The target is a DivIVA domain-containing protein, or possibly one domain of it, from an unclassified Cellulomonas: MSRPAAQPISAAELRSTAVPRTRWREGYQTDQVDAAVERCVRAIDARAHGQRPELTADDVLALRFASTKFREGYDQDAVDDLLDRVVAALR

The starting binder is a nanobody of 116 residues: QVQLQESGGGLVQPGGSLRLSCAASGDIRLITRMGWYRQSPGKQRELVATISIFSGEDHVYSVKGRFTISRENAKNAWYLQMNSLKPEDTGVYYCHARLFSFGNSWGQGTQVTVSS

Folding the sequences together gives this model.
């Protein structure tokens, strides 16, 4: 069974995306994800305007986030799915 | 394509330990997440543990505890360390890779039997 291909995300959609949170499962530290997403928004915007993006697709795949446990963090599956769409937008 | 090969399954007494290995080959740069799933007779396949390439840690506890998924990037290998095994842990354990652009790859599975 094949999964659908990741749809590239626009900067506008990424900017407006609310990432689900979790407290009971391991998540990602929200500050780290927020900072990375902001950089991704700028990179996608730059590429859309024919400018050199700050991050390449490979740079996004090199991002690493510290875990959260028994405190609020971003849902890891949701972040990973979102970044898959960012990588698709930057290729 | 990514090919996955599990090893390390077998028969173990309750309270014992096993370490499963998953070796990946092919276009391994496509892998964004690895997981271990298990399927007991008559039941649906369930997630045991998973680790993302975006995790800052090389070892992650399983959803229910007692097990740890880990990665060894230099060998393109992932492991499931299973401790304090119980008869209900008996089943076929599958390595799974989530691939960039939402592709998937599954290993053929390795049998784990915890006998009382």
């Amino acid at each position: 069974m094949s999964r659908p291909a990741a749809q590239p995300i626009s900067a506008a959609e990424l900017r407006s995306t609310a990432v689900p949170r979790t407290r009971w499962r391991e998540g990602y530290q929200t500050d780290q994800v927020d900072a990375a997403v902001e950089r991704c928004v700028r990179a996608i915007d730059a590429r859309a305007h024919g400018q050199r993006p700050e991050l390449t697709a490979d740079d996004v795949l090199a991002l690493r986030f510290a875990s959260t446990k028994f405190r609020e963090g971003y849902d890891q599956d949701a972040v990973d799915d979102l970044l898959d769409r960012v990588v698709a937008a930057l290729r | 394509q990514v090919q996955l090969q599990e090893s390390g399954g077998g028969l173990v007494q309750p309270g014992g330990s096993l370490r499963l290995s998953c070796a990946a080959s092919g276009d391994i740069r496509l892998i964004t997440r690895m997981g271990w799933y298990r399927q007991s007779p008559g039941k649906q396949r369930e997630l045991v543990a998973t680790i993302s390439i975006f995790s800052g840690e090389d070892h992650v506890y399983s959803v229910k505890g007692r097990f740890t998924i880990s990665r060894e990037n230099a060998k393109n290998a992932w492991y499931l360390q299973m401790n304090s095994l119980k008869p209900e842990d008996t089943g076929v354990y599958y390595c799974h890779a989530r691939l960039f652009s939402f592709g998937n790859s599954w290993g053929q599975g390795t049998q784990v039997t915890v006998s009382s």

The site combines helical target residues (V60, L61 and the acid-rich stretch from Q76 to V87) with loop residues, including R3 to A6, E26, Y28 and L63 to S67. Numbering runs sequentially along each chain and follows no antibody scheme. All structures and outcomes here are computed, with no binding measured. Each mutant is built from, and compared with, the best design so far.

## Mutant 1: position 98

Q: The binder's R98, in CDR3, forms salt bridges with target D81 and D84 and lies against the positively charged R3. What does R to K at position 98 do?

A: The mutant is expected to be a stronger binder, and K98 is carried forward. Lysine keeps the D81 bridge but leaves D84 and R3, while binder R33 gains a hydrogen bond to target Q76. Relief from repulsion by R3 may outweigh the lost bridge.

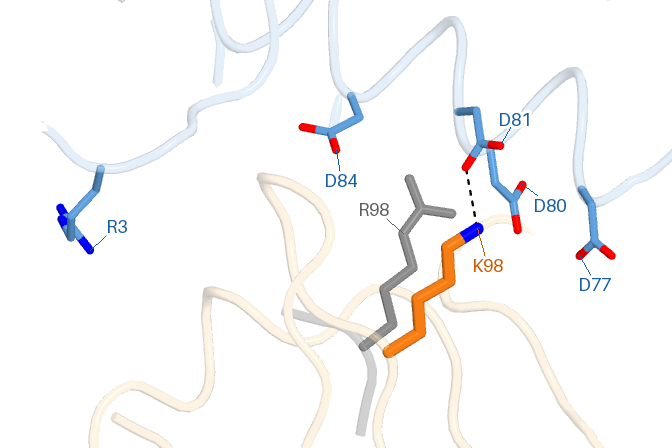
R to K at position 98 beside target R3, D81 and D84, with the old side chain gray, the new one orange and the target blue. Each close-up shows one of several predicted models, with close polar atoms joined by dashes; the description keeps to bonds found in a majority of the models.

## Mutant 2: position 101

Q: Binder S101, in CDR3, touches target A5, hydrogen-bonds to the A6 backbone and bonds to D84 through its own backbone. How does S to P at position 101 fare?

A: It is predicted to be damaging, so serine stays. Proline makes a backbone bond with A6 but loses A5 and D84, probably because it has no backbone NH to offer the aspartate. Binder K98 also ends up near target R3.

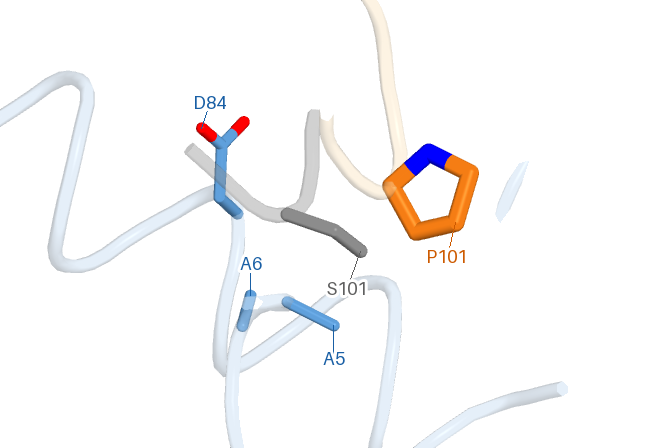
S to P at position 101, with target A5, A6 and D84.

## Mutant 3: position 29

Q: Binder R29, in CDR1, has no lasting contact with the target. What follows from R to K at position 29?

A: Predicted binding is essentially unchanged, and R29 remains. Lysine also makes no lasting contact, as might be expected of a like-for-like substitution away from the interface.

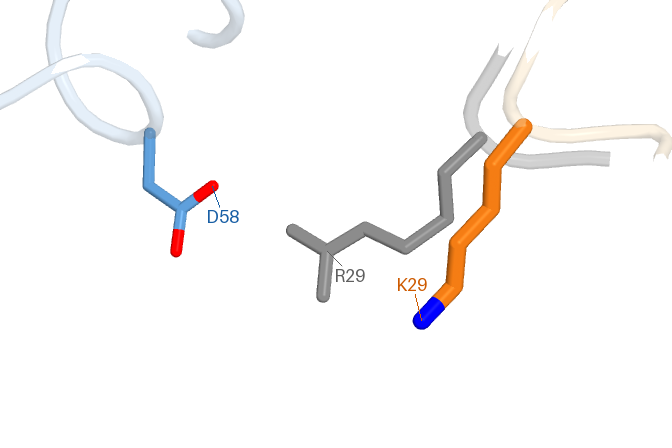
R to K at position 29, with target D58.

## Mutant 4: position 55

Q: Binder S55, in CDR2, only grazes target Y28, R64, F65 and S67. What is the effect of S to V at position 55?

A: The substitution is predicted to be advantageous, and V55 joins the design. Valine rests against target Y28, and neighbouring binder F54 now reaches that ring too. A nonpolar side chain probably covers the aromatic surface better than a small hydroxyl does.

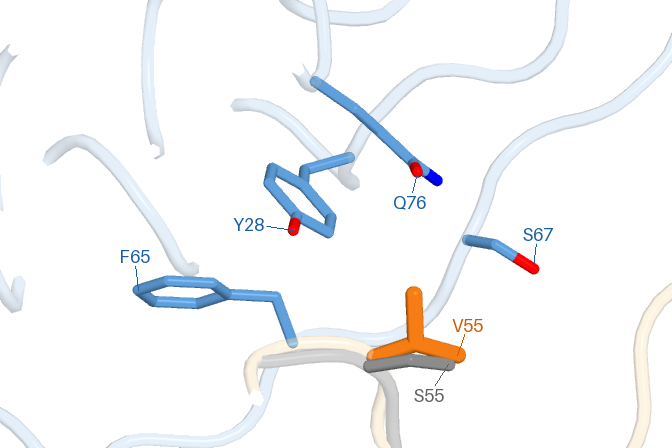
S to V at position 55, with target Y28, F65 and S67.

## Mutant 5: positions 54 and 55

Q: In CDR2, binder F54 nestles among target Y28, L61, L63, F65, D80 and L83 and shares a backbone bond with F65, while V55 touches Y28. What happens with F to L at position 54 and V to E at position 55?

A: This mutant is expected to be a far weaker binder and is dropped. It cannot be placed reliably on the target, so its contacts are unknown. Leucine may underfill the pocket, or glutamate may be unwelcome beside Y28 and the nearby acids; the two effects cannot be separated.

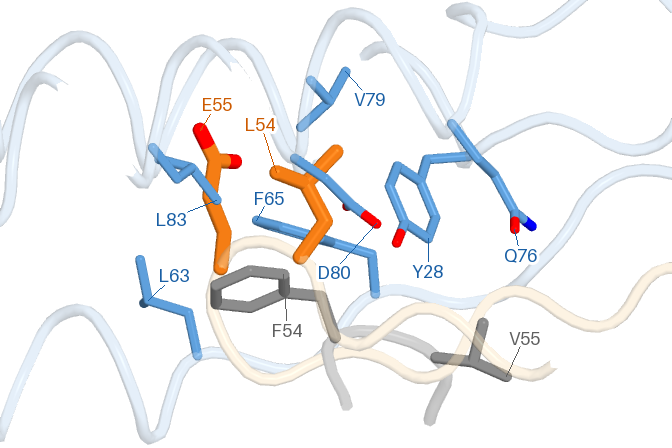
F to L at position 54 and V to E at position 55, laid onto the earlier design's pose near target Y28, F65 and D80.

## Mutant 6: positions 54 and 56

Q: Binder F54 occupies that same pocket, and G56 pairs its backbone with that of target F65. What about F to W at position 54 with G to S at position 56?

A: A much stronger binder is expected, and both substitutions are kept. Tryptophan gives up Y28 and L61, holds the other contacts and adds a hydrogen bond to the target's V60 backbone. Serine keeps the F65 pairing, adds a side-chain bond to that backbone and leans on R64. Satisfying the target's backbone groups may explain the gain, but neither substitution can claim it alone.

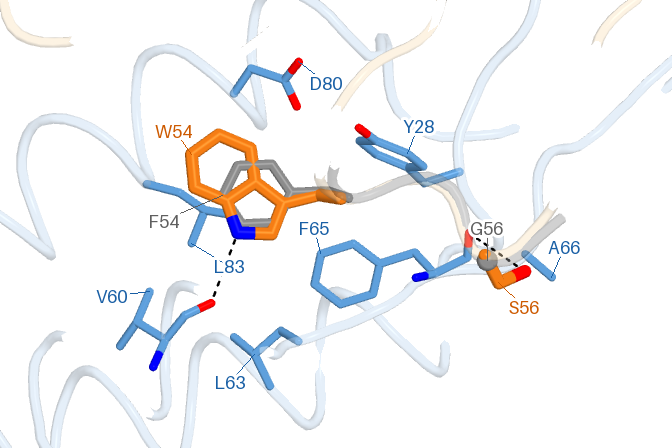
F to W at position 54 and G to S at position 56, with target V60, L63, F65 and L83.

## Mutant 7: position 56

Q: Binder S56 touches target R64 and bonds to the F65 backbone through both backbone and side chain. How does S to P at position 56 compare?

A: The prediction is a weaker binder, so S56 stays. Proline merely brushes R64 and F65, and binder E57 loses its bonds to target S67. Without a backbone NH, proline probably breaks the pairing and unsettles its neighbour.

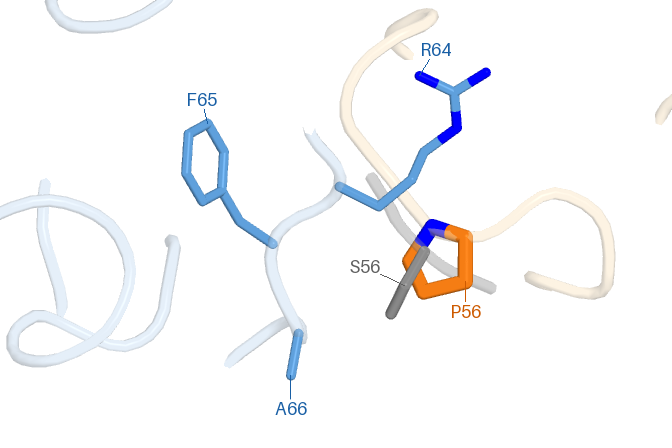
S to P at position 56, with target R64, F65 and A66.

## Mutant 8: position 102

Q: Binder F102, in CDR3, lies against target A6 and D81. What comes of F to G at position 102?

A: The substitution is predicted to be tolerated, though it is not adopted. Glycine loses those contacts and only skims D84, which suggests that the ring contributes little.

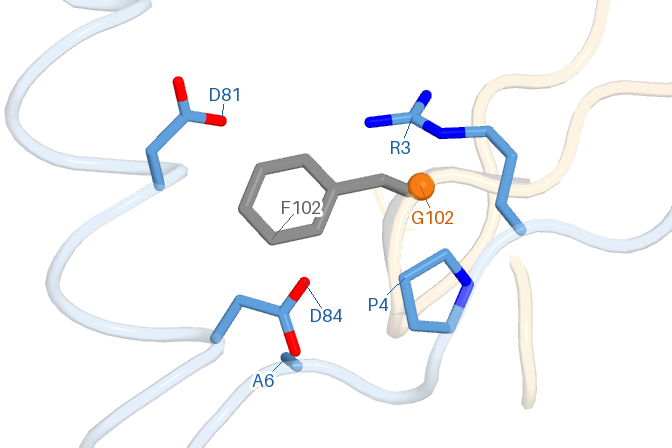
F to G at position 102, with target A6, D81 and D84.

## Mutant 9: position 55

Q: Binder V55 now contacts target Y28 and S67. What does V to I at position 55 do?

A: Binding is expected to stay about level, and valine is retained. Isoleucine touches the same residues, while binder S56 slips off target R64. The extra carbon seems to find nothing useful to cover.

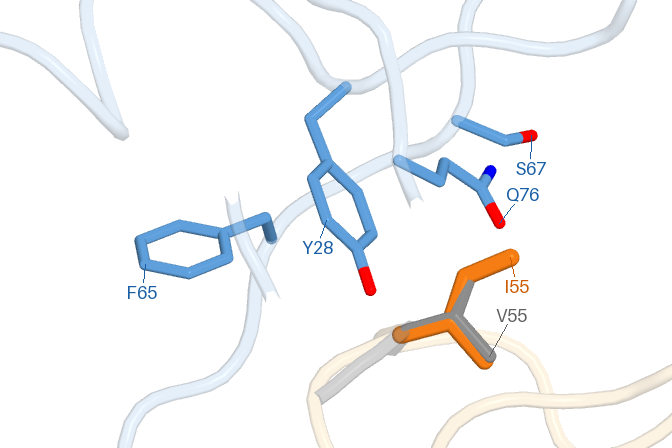
V to I at position 55, with target Y28 and S67.

## Mutant 10: position 100

Q: Binder F100, in CDR3, sits against target L61, D84 and V87. How does F to I at position 100 fare?

A: It is predicted to be neutral, and F100 stays. Isoleucine holds on to V87 alone, so a smaller hydrophobic side chain appears sufficient here.

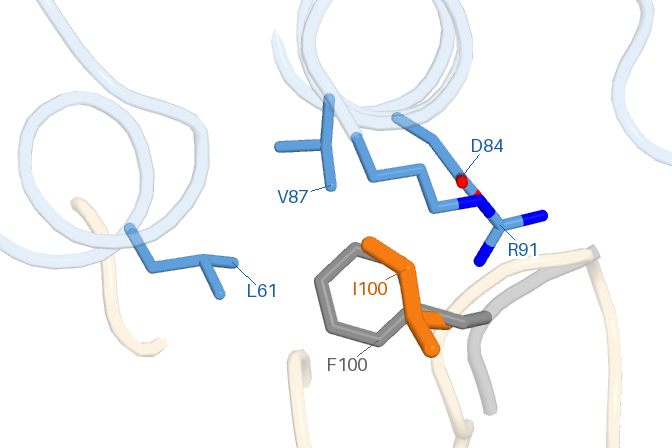
F to I at position 100, with target L61, D84 and V87.

## Mutant 11: position 56

Q: Binder S56 rests on target R64 and hydrogen-bonds with the F65 backbone. What follows from S to W at position 56?

A: Tryptophan is predicted to be tolerated, with no gain to displace serine. It keeps the R64 contact and backbone pairing but loses the side-chain bond. Taken with the proline result, this suggests that the backbone matters more than side-chain size or the hydroxyl.

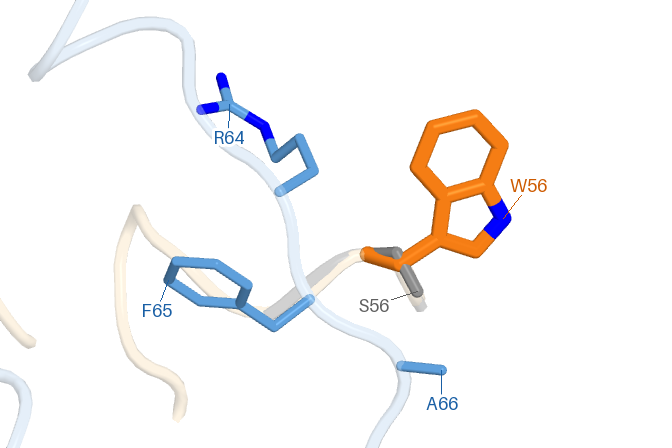
S to W at position 56, with target R64 and F65.

## Mutant 12: positions 54 and 57

Q: Binder W54 fills the pocket and bonds to the target's V60 backbone, while E57, also in CDR2, bonds to the backbone and side chain of target S67. What happens with W to F at position 54 and E to T at position 57?

A: The pair is predicted to be severely damaging and is discarded. Phenylalanine stays in the pocket and regains L61 but cannot bond to V60. Threonine, perhaps too short, makes no lasting contact, and binder S56 loses target R64. Either substitution, or both, could be responsible.

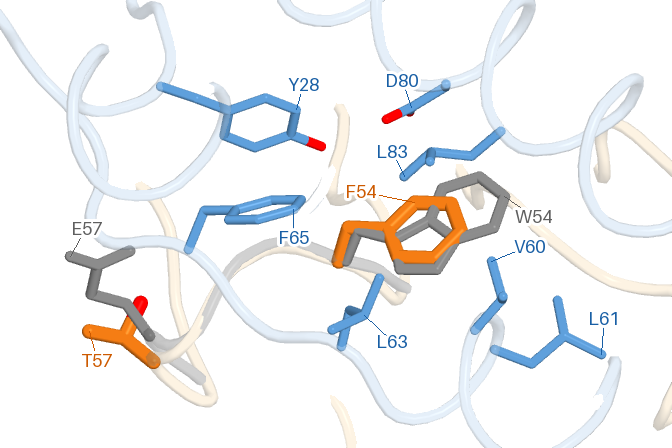
W to F at position 54 and E to T at position 57, with target V60, L61, L63 and F65.

## Mutant 13: position 33

Q: Binder R33, in CDR1, forms salt bridges with target D77 and D80 and a hydrogen bond with Q76. What is the effect of R to Y at position 33?

A: A much weaker binder is expected, so R33 stays. Tyrosine hydrogen-bonds to both aspartates and lies against D80, but loses Q76. Neutral hydrogen bonds apparently cannot replace a positive charge at this acidic patch.

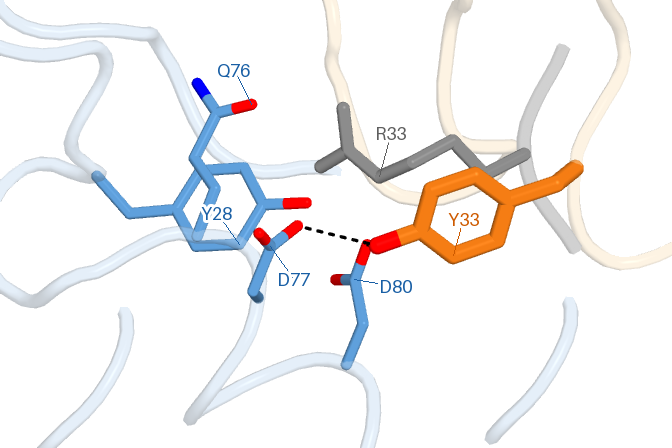
R to Y at position 33, with target Q76, D77 and D80.

## Mutant 14: position 99

Q: Binder L99, in CDR3, makes only glancing contact with target D84. What does L to I at position 99 do?

A: Little change in binding is predicted, and leucine remains. Isoleucine just grazes R3 and D84, so this position seems peripheral.

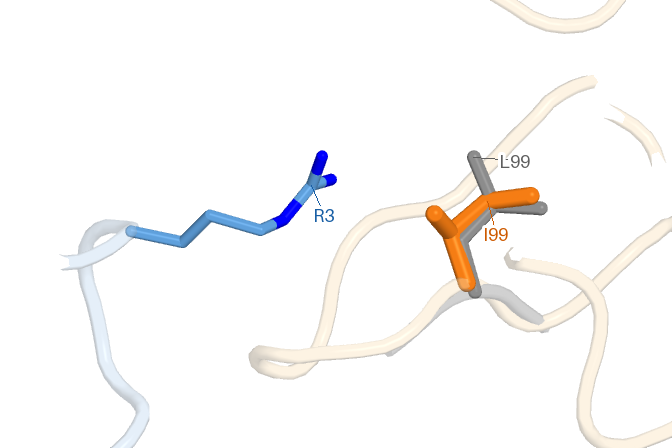
L to I at position 99, with target R3.

## Mutant 15: positions 57 and 101

Q: Binder E57 bonds to target S67, while S101 touches A5 and bonds through its backbone to D84. What about E to Q at position 57 with S to R at position 101?

A: Together they are predicted to be tolerated, and neither is adopted. Glutamine keeps the bond to the S67 backbone and arginine the bond to D84. Contacts with the S67 side chain and A5 go, as does binder S52's bond to target D80. The surviving bonds may be the important ones, although opposing effects could be cancelling.

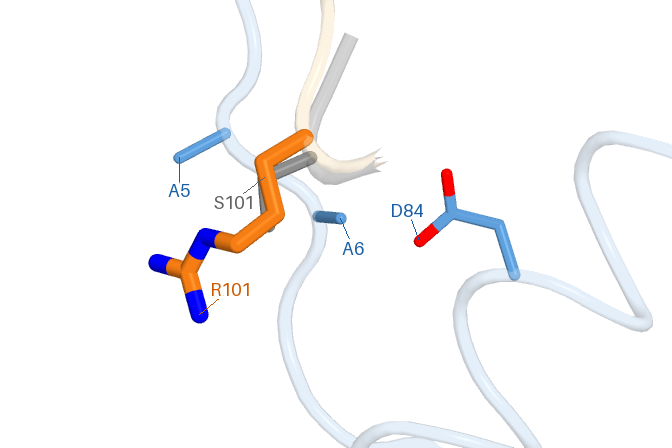
S to R at position 101, with target A5, A6 and D84.

## Mutant 16: position 102

Q: Binder F102 contacts target A6 and D81. How does F to Y at position 102 compare?

A: The mutant is expected to bind about equally well, and F102 stays. Tyrosine keeps A6 and trades D81 for R3. As with glycine, the side chain here seems to matter little.

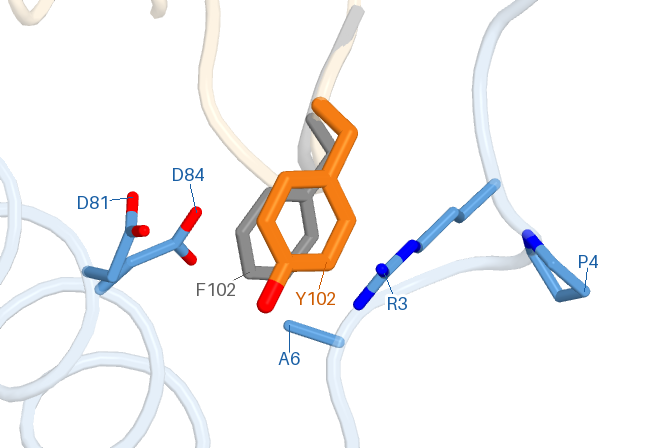
F to Y at position 102, with target R3, A6 and D81.

## What the target wants

The best design overall is mutant 6, which carries W54, V55, S56 and K98 and is expected to be a far stronger binder than the start: QVQLQESGGGLVQPGGSLRLSCAASGDIRLITRMGWYRQSPGKQRELVATISIWVSEDHVYSVKGRFTISRENAKNAWYLQMNSLKPEDTGVYYCHAKLFSFGNSWGQGTQVTVSS

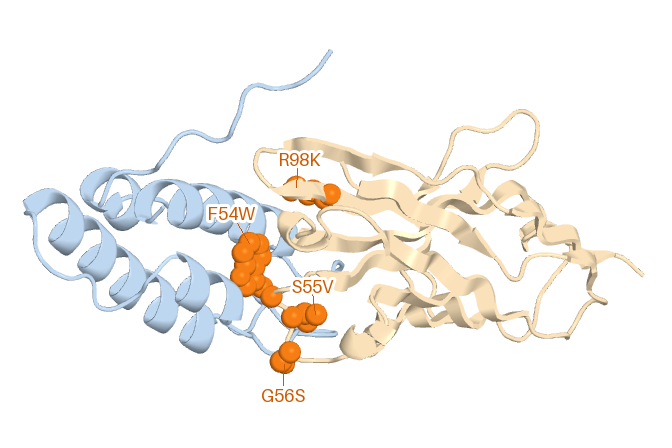
The final complex, with the target pale blue, the binder pale orange and the side chains that differ from the start as orange spheres.

The predictions favor positive charge facing the target's acidic helix: binder R33 for D77 and D80, and lysine at 98, which reaches D81 while avoiding R3. In CDR2 they favor tryptophan at 54, in the pocket lined by target L63, F65 and L83, though its gain is seen only alongside S56. Position 55 suits valine or isoleucine against target Y28, and position 57 appears to suit glutamate or glutamine, which reach the S67 backbone.

Binder positions 56 and 101 accept very different side chains but seem to need a backbone NH, for target F65 and D84 respectively. Positions 29, 99, 100 and 102 look forgiving of the substitutions tried. The predictions argue against proline at 56 or 101, tyrosine in place of the charge at 33, and the combinations L54 with E55 and F54 with T57.